# Substitutions in a minibinder against DctD

The target is the C4-dicarboxylate transport transcriptional regulatory protein DctD from Pseudomonadota.

Target sequence: MSSLRKSTVYVIDDDPDVLGSLRFLLEAEGFETLTFRTASAALEASVPRHADCFIIDYKMPGMNGLDLVSRLHGQDVRVPIILITGDPDETIAAKAMAAGVHYVLRKPHLEESLIAHVRQAMQDGPAATGPS

Starting binder sequence: MSEEARERIRRIVDAFARYVDFALERYREVLAANPASSPKGREERREHRERMLREIARRGGELLRLLEEVVEEDAAAQ

Co-folded model of the target and the binder:
């Protein structure tokens, strides 16, 4: 019997149309997908259930995507995190990489590259027991 | 057609159906937030509906592409 389970991806974005689109792409590729419109909802859900990968929108009301990354790392979450942004400001990308985000992707072209990046990130993770 | 191909087709179609359900629920929220009694409410309803229908059509194109890939892969395996 295989011990493989369906990989779970959490998607956080305050735009419900983006959530619907990303869920379709991920579920069509065989991922279990949970979507959240706020950072606080995602943080509450991550306590009882462990995600295998996070896709986090940078620009959100209240707690932005990098704030959420910091909170997840403070909770000892070490699974891969992909940040998505419609604002390709190089300072955001540099801050995300310094914060340990695995990839920074730009919104207009997500459907072309998102799945490949999710798969690559999961192949590299879980290295959660490695150096922290 | 192999059982693997049938399973993949089921998964893709189910994911698209869930997307459509989600899009329609989002539209219900727009209707609730934008009364038909005001001109601004009527315009917001129309704009969202038109945008929603375009997005569903675009994702429908992706659905068809994914289904074509399954069929081509299954045929190549024979």
């Amino acid at each position: 019997m295989s011990s493989l389970r369906k990989s779970t991806v959490y998607v956080i974005d305050d735009d419900p149309d983006v959530l619907g689109s990303l869920r379709f792409l991920l579920e069509a590729e065989g991922f279990e997908t949970l979507t959240f419109r706020t950072a606080s909802a995602a943080l509450e859900a991550s306590v009882p259930r462990h995600a295998d990968c996070f896709i986090i929108d940078y620009k959100m009301p209240g707690m932005n995507g990098l704030d959420l990354v910091s909170r997840l790392h403070g909770q000892d979450v070490r699974v891969p995190i992909i940040l998505i942004t419609g604002d390709p400001d190089e300072t955001i990308a540099a801050k995300a990489m310094a914060a340990g985000v695995h990839y920074v992707l730009r919104k207009p072209h997500l459907e072309e590259s998102l799945i490949a990046h999710v798969r690559q990130a999961m192949q590299d993770g879980p290295a959660a027991t490695g150096p922290s | 057609m192999s059982e693997e191909a049938r399973e993949r087709i089921r998964r893709i179609v189910d994911a698209f159906a869930r997307y459509v359900d989600f899009a329609l629920e989002r539209y219900r929220e727009v209707l609730a937030a934008n009364p038909a009694s005001s001109p601004k409410g009527r315009e917001e309803r129309r704009e969202h509906r038109e945008r929603m229908l375009r997005e569903i059509a675009r994702r429908g194109g992706e659905l068809l592409r994914l289904l074509e890939e399954v069929v081509e892969e299954d045929a190549a395996a024979q």

All structures here are predicted, and the binding outcomes are computed from their interfaces rather than measured.

## 1. R18N

The predicted affinity of the R18N variant, set against the starting design, comes out about even. The substitution replaces a long, positive side chain in the binder's first helix with a short, neutral amide. Neither design is placed reliably on the target, so no contacts can be compared. The starting design remains the parent, the best design so far, from which each variant is made.

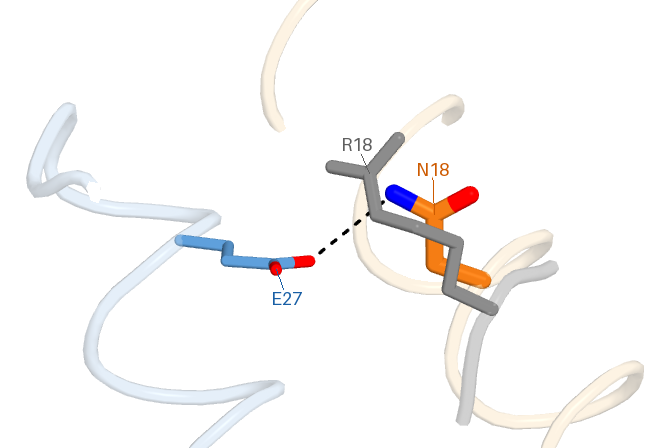
Binder substitution R18N with target E27, showing the old side chain in gray, the new one in orange and the target in blue. In every panel, a dashed line is a polar contact in that particular model; only those that persist from model to model count as bonds in the text.

## 2. R18V

Once R18V is introduced, the binder is predicted to hold the target more loosely. Its position remains uncertain, so contacts offer no explanation. Since asparagine removes the same charge without penalty, valine's branched shape, which suits helices poorly, may be responsible.

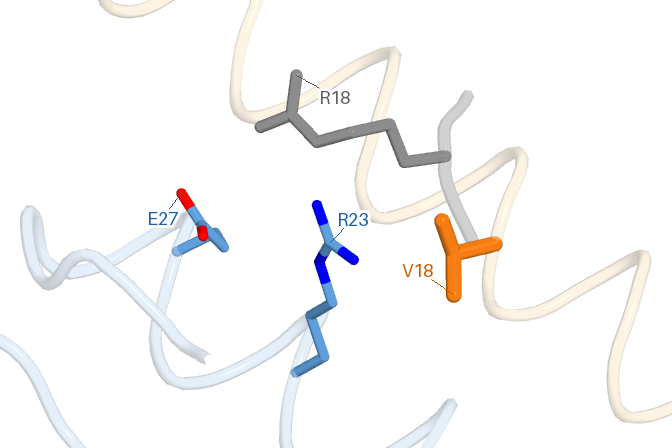
Binder substitution R18V with target R23 and E27.

## 3. L63K

Modelled engagement of the target by the L63K variant wanes. A hydrophobic residue in the binder's second helix becomes charged, and no dependable binding geometry emerges. Lysine could disturb nonpolar packing, although this is only a chemical inference.

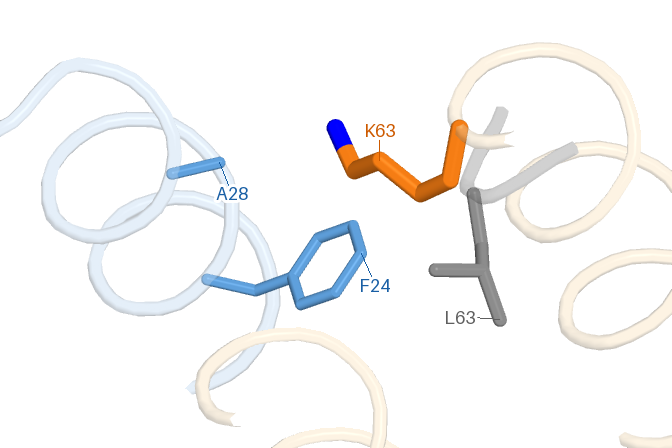
Binder substitution L63K with target F24 and A28.

## 4. Y19R

With Y19R, predicted binding weakens. The binder's first helix exchanges a broad aromatic ring for a flexible, positive side chain. The complex is too uncertain with either residue to trace the loss to a contact, and the parent keeps its tyrosine.

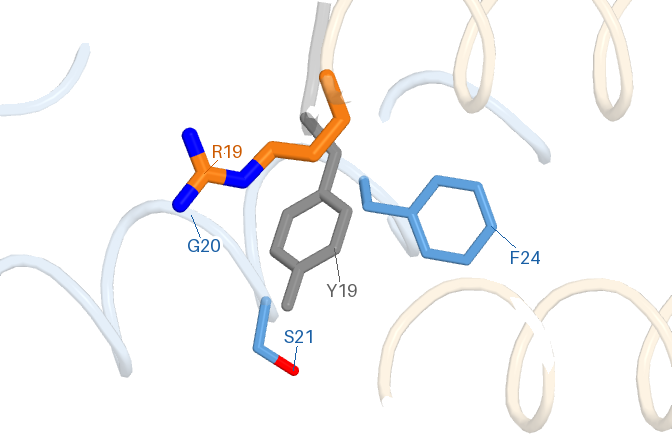
Binder substitution Y19R with target G20, S21 and F24.

## 5. A15R

If the binder undergoes A15R, its complex with the target is expected to form less readily. Arginine adds both bulk and charge where the first helix carried only a methyl group. Without a trustworthy placement for either design, those effects cannot be separated.

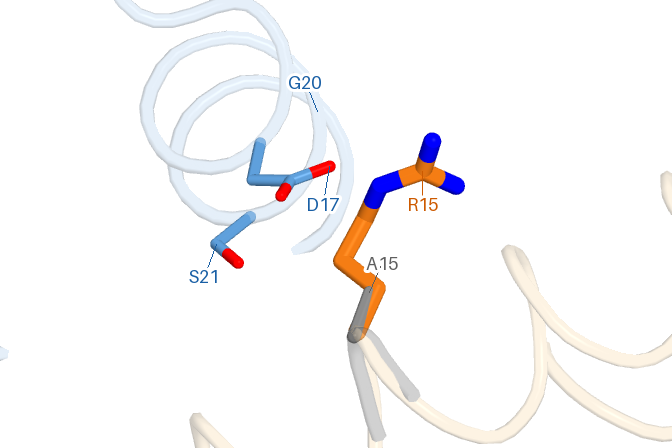
Binder substitution A15R with target D17, G20 and S21, the old binder being superimposed on the new pose.

## 6. A15H

The computed affinity of the A15H variant falls behind that of the parent. The docking is again unresolved. Histidine and arginine differ in shape and usual charge, yet both do worse than alanine, which suggests that binder position 15 has little room. The starting design is still the parent.

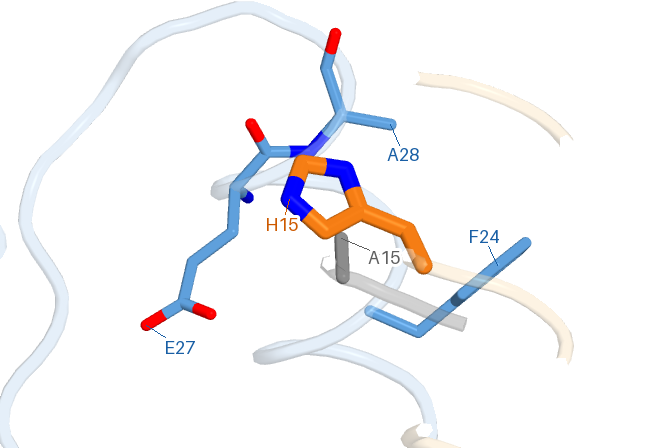
Binder substitution A15H with target F24, E27 and A28.

## 7. E69R

Once it carries E69R, the binder is predicted to bind far more tightly. Where the parent had no well-defined placement, the variant settles on the target, with R69 of its second helix forming a salt bridge to target E29. The charge reversal plausibly turns repulsion between two glutamates into attraction. This variant becomes the parent.

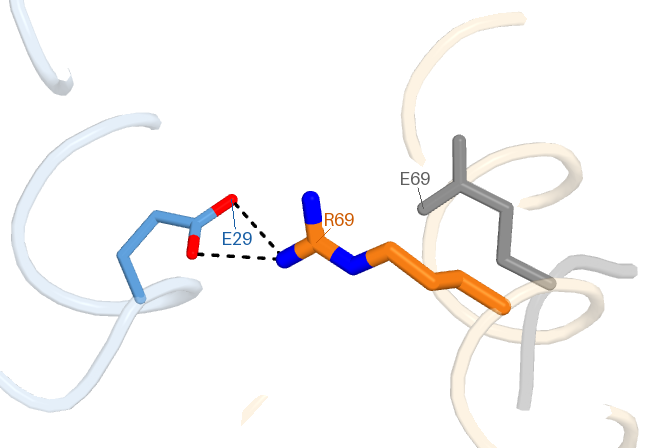
Binder substitution E69R with target E29.

## 8. F22H

Predicted engagement of the target by the F22H variant drops sharply. In the parent, F22 of the first helix rests against target P16 and G20; with the smaller, more polar histidine, the binder can no longer be positioned with confidence. That leaves the cause unclear, since a poor result for histidine does not establish that the original packing is essential. The substitution is not retained.

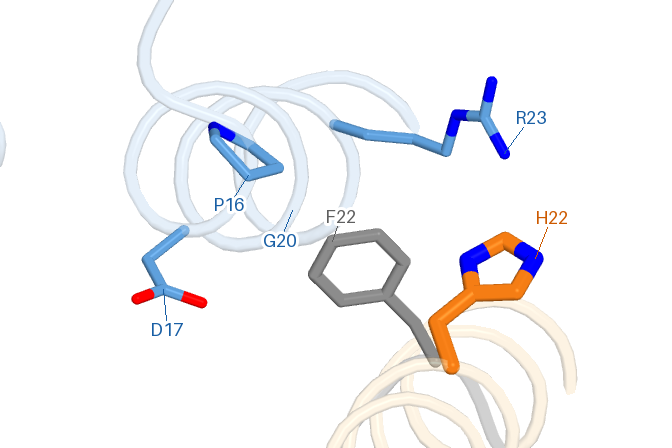
Binder substitution F22H with target P16, D17, G20 and R23, the variant being superimposed on the earlier design's pose.

## 9. L66K

With L66K, modelled binding holds roughly steady. L66, in the binder's second helix, only grazes target F24, A28 and E29, whereas lysine packs against A28 and forms a salt bridge with E29. Elsewhere, binder R11 gains a hydrogen bond to the backbone of target A28, and binder E62 comes to lie against target E111. Binder R69, however, loses its bridge to target E29. One cation seems to take over another's partner, which may explain the lack of net benefit. The parent keeps L66.

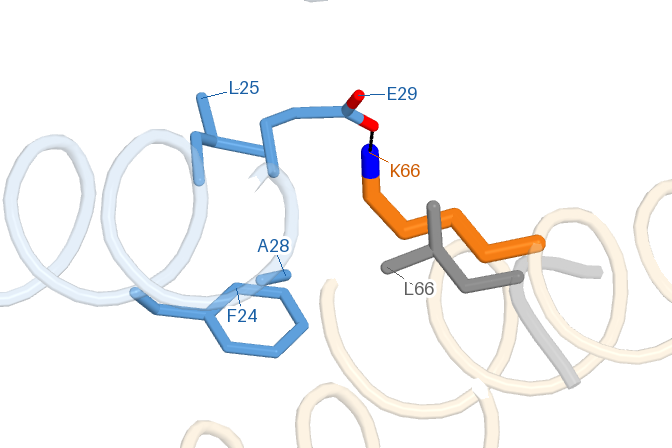
Binder substitution L66K with target F24, L25, A28 and E29.

## 10. F22D

If the binder undergoes F22D, the complex is expected to form more readily. The ring's packing against target P16 and G20 disappears, aspartate makes no persistent target contact, and binder R18 now lies near the similarly charged target R23. These contacts do not explain the gain, though they show that the ring is dispensable. An acid a helical turn from binder R18 might temper the local positive charge. E69R+F22D is carried forward.

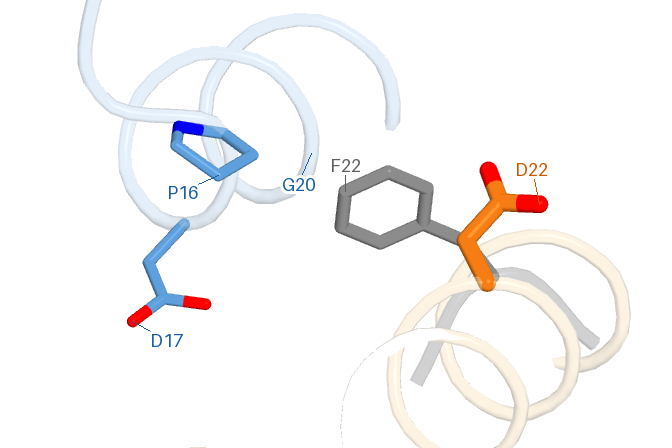
Binder substitution F22D with target P16, D17 and G20.

## 11. E62F

Set against the parent, the E62F variant comes out behind in predicted affinity. E62, in the binder's second helix, packs against target E111 despite their shared negative charge. Phenylalanine removes that apparent conflict and touches target F24 and L25 as well as E111, so the contacts alone would suggest an improvement. A large nonpolar ring may be poorly suited to this partly charged site. Glutamate stays.

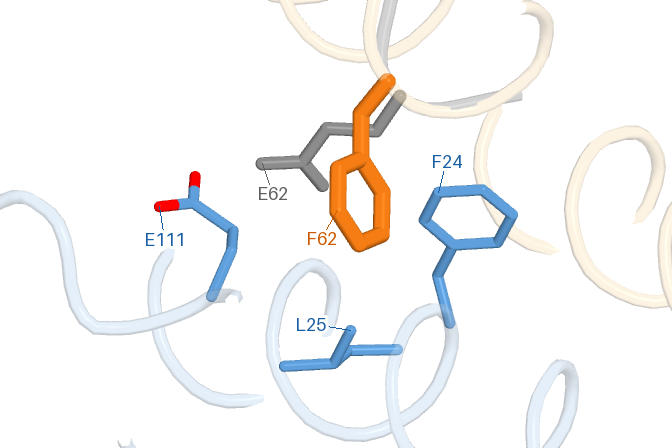
Binder substitution E62F with target F24, L25 and E111.

## 12. L63I

Once L63I is made, the binder is modelled as binding far more loosely. Leucine makes only marginal contact with target F24, while isoleucine packs against it, but binder I12 on the other helix loses its contact with target A28. Branching nearer the backbone may shift how the two helices sit together. Lysine also fared worse here, consistent with a need for leucine's particular shape, and the parent is unchanged.

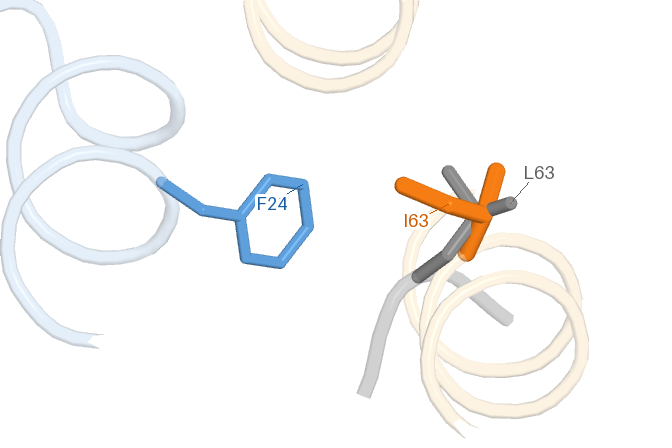
Binder substitution L63I with target F24.

## 13. R59N

Computed engagement of the target by the R59N variant intensifies greatly. At this second-helix position, asparagine does what arginine did, hydrogen bonding to target S21 and packing against target S21 and F24. The gains appear further along the helix: binder R51 forms a salt bridge with target D17, and binder E55 packs against the same residue. The shorter side chain may let this stretch approach the target more closely. E69R+F22D+R59N becomes the parent.

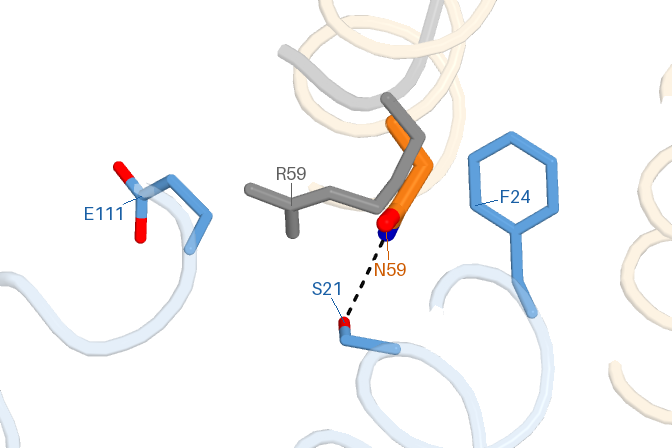
Binder substitution R59N with target S21, F24 and E111.

## 14. D22K

With D22K, predicted binding stays about level. In the current parent, binder D22 forms a salt bridge with target R23; lysine instead puts a positive charge beside that arginine. Tolerance of this reversal suggests that the bridge contributes little, perhaps because water screens it. Charge alone therefore cannot account for the results at position 22. Aspartate is kept.

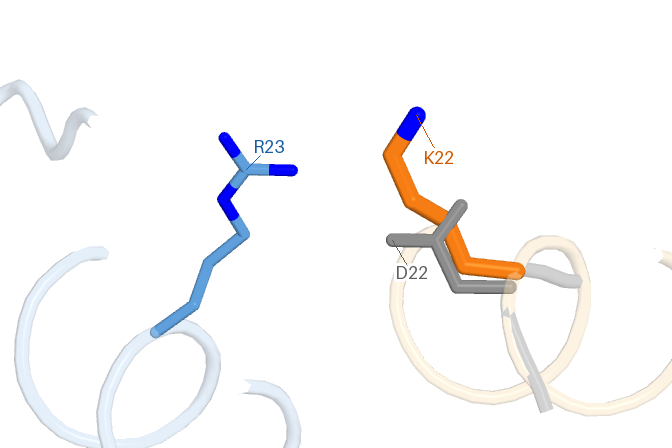
Binder substitution D22K with target R23.

## 15. R18K

If the binder undergoes R18K, the complex is expected to form about as readily. Binder R18 makes a salt bridge with target E27, which the shorter lysine scarcely reaches. This ion pair also appears dispensable, in keeping with the neutral result for asparagine in the starting design. The parent retains arginine.

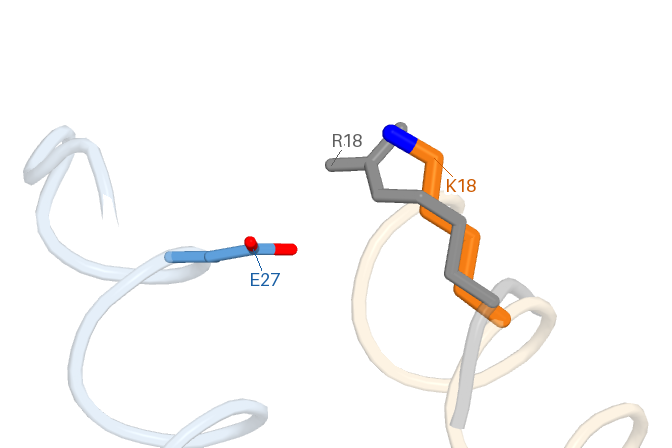
Binder substitution R18K with target E27.

## 16. Y19F

The modelled affinity of the Y19F variant comes out roughly even with the parent's. Binder Y19 lies against target G20 and F24. Without the hydroxyl, the ring keeps only the G20 contact, while binder R69 gains a salt bridge with target E112. These changes may offset each other, or both may be minor. The substitution is not carried forward.

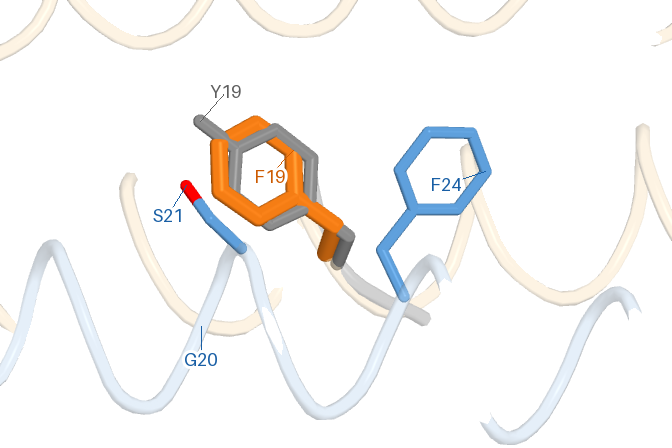
Binder substitution Y19F with target G20, S21 and F24.

## 17. Y19L

Once Y19L is introduced, the binder is predicted to bind much as before. Leucine preserves tyrosine's packing against target G20 and F24, and binder R18 gains contact with target R23. With leucine and phenylalanine tolerated, and arginine unfavorable in the starting design, position 19 seems to need hydrophobic bulk, aromatic or not. The parent stands.

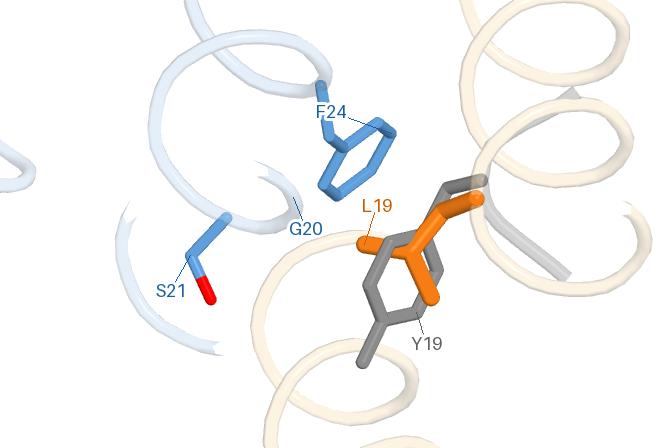
Binder substitution Y19L with target G20, S21 and F24.

## The resulting design and the target's preferences

The best design is E69R+F22D+R59N, which is predicted to bind far better than the start and has a confidently modelled interface.

Final binder sequence: MSEEARERIRRIVDAFARYVDDALERYREVLAANPASSPKGREERREHRERMLREIARNGGELLRLLERVVEEDAAAQ

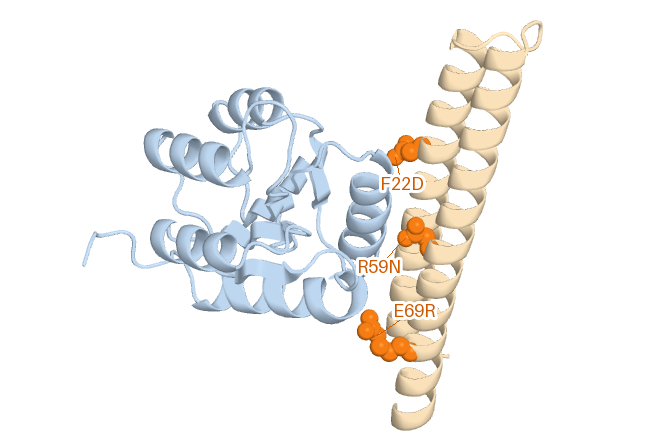
The whole final complex, with the target in pale blue, the binder in pale orange and the side chains of E69R+F22D+R59N as orange spheres.

The predictions favor a nonpolar center, in which binder I12, A15, F16 and Y19 together cover target G20, F24 and A28. Position 15 appears to need a small side chain and position 19 a sizeable hydrophobic one, while I12 and F16 are untested. Polar contacts surround this center: binder R11 hydrogen bonds to the backbone of target A28, and binder R26 and R51 pair with target D17.

The largest predicted gains come from the binder's second helix, with arginine at 69 facing target E29 and a compact hydrogen-bonding asparagine at 59 against target S21 and F24. At binder position 22, aspartate is preferred to phenylalanine, and lysine serves about as well as aspartate in the final design. The salt bridges made by binder residues 18 and 22 appear optional, and another cation for target E29 at binder position 66 adds no clear benefit.

Within the binder, the predictions favor avoiding glutamate at 69, arginine at 59, histidine at 22, phenylalanine at 62 and isoleucine at 63. On the less certain evidence of the starting design, they also disfavor bulky residues at 15, valine at 18, arginine at 19 and lysine at 63. Extra contact with target F24 is not sufficient in itself, as both E62F and L63I add it and lower predicted affinity.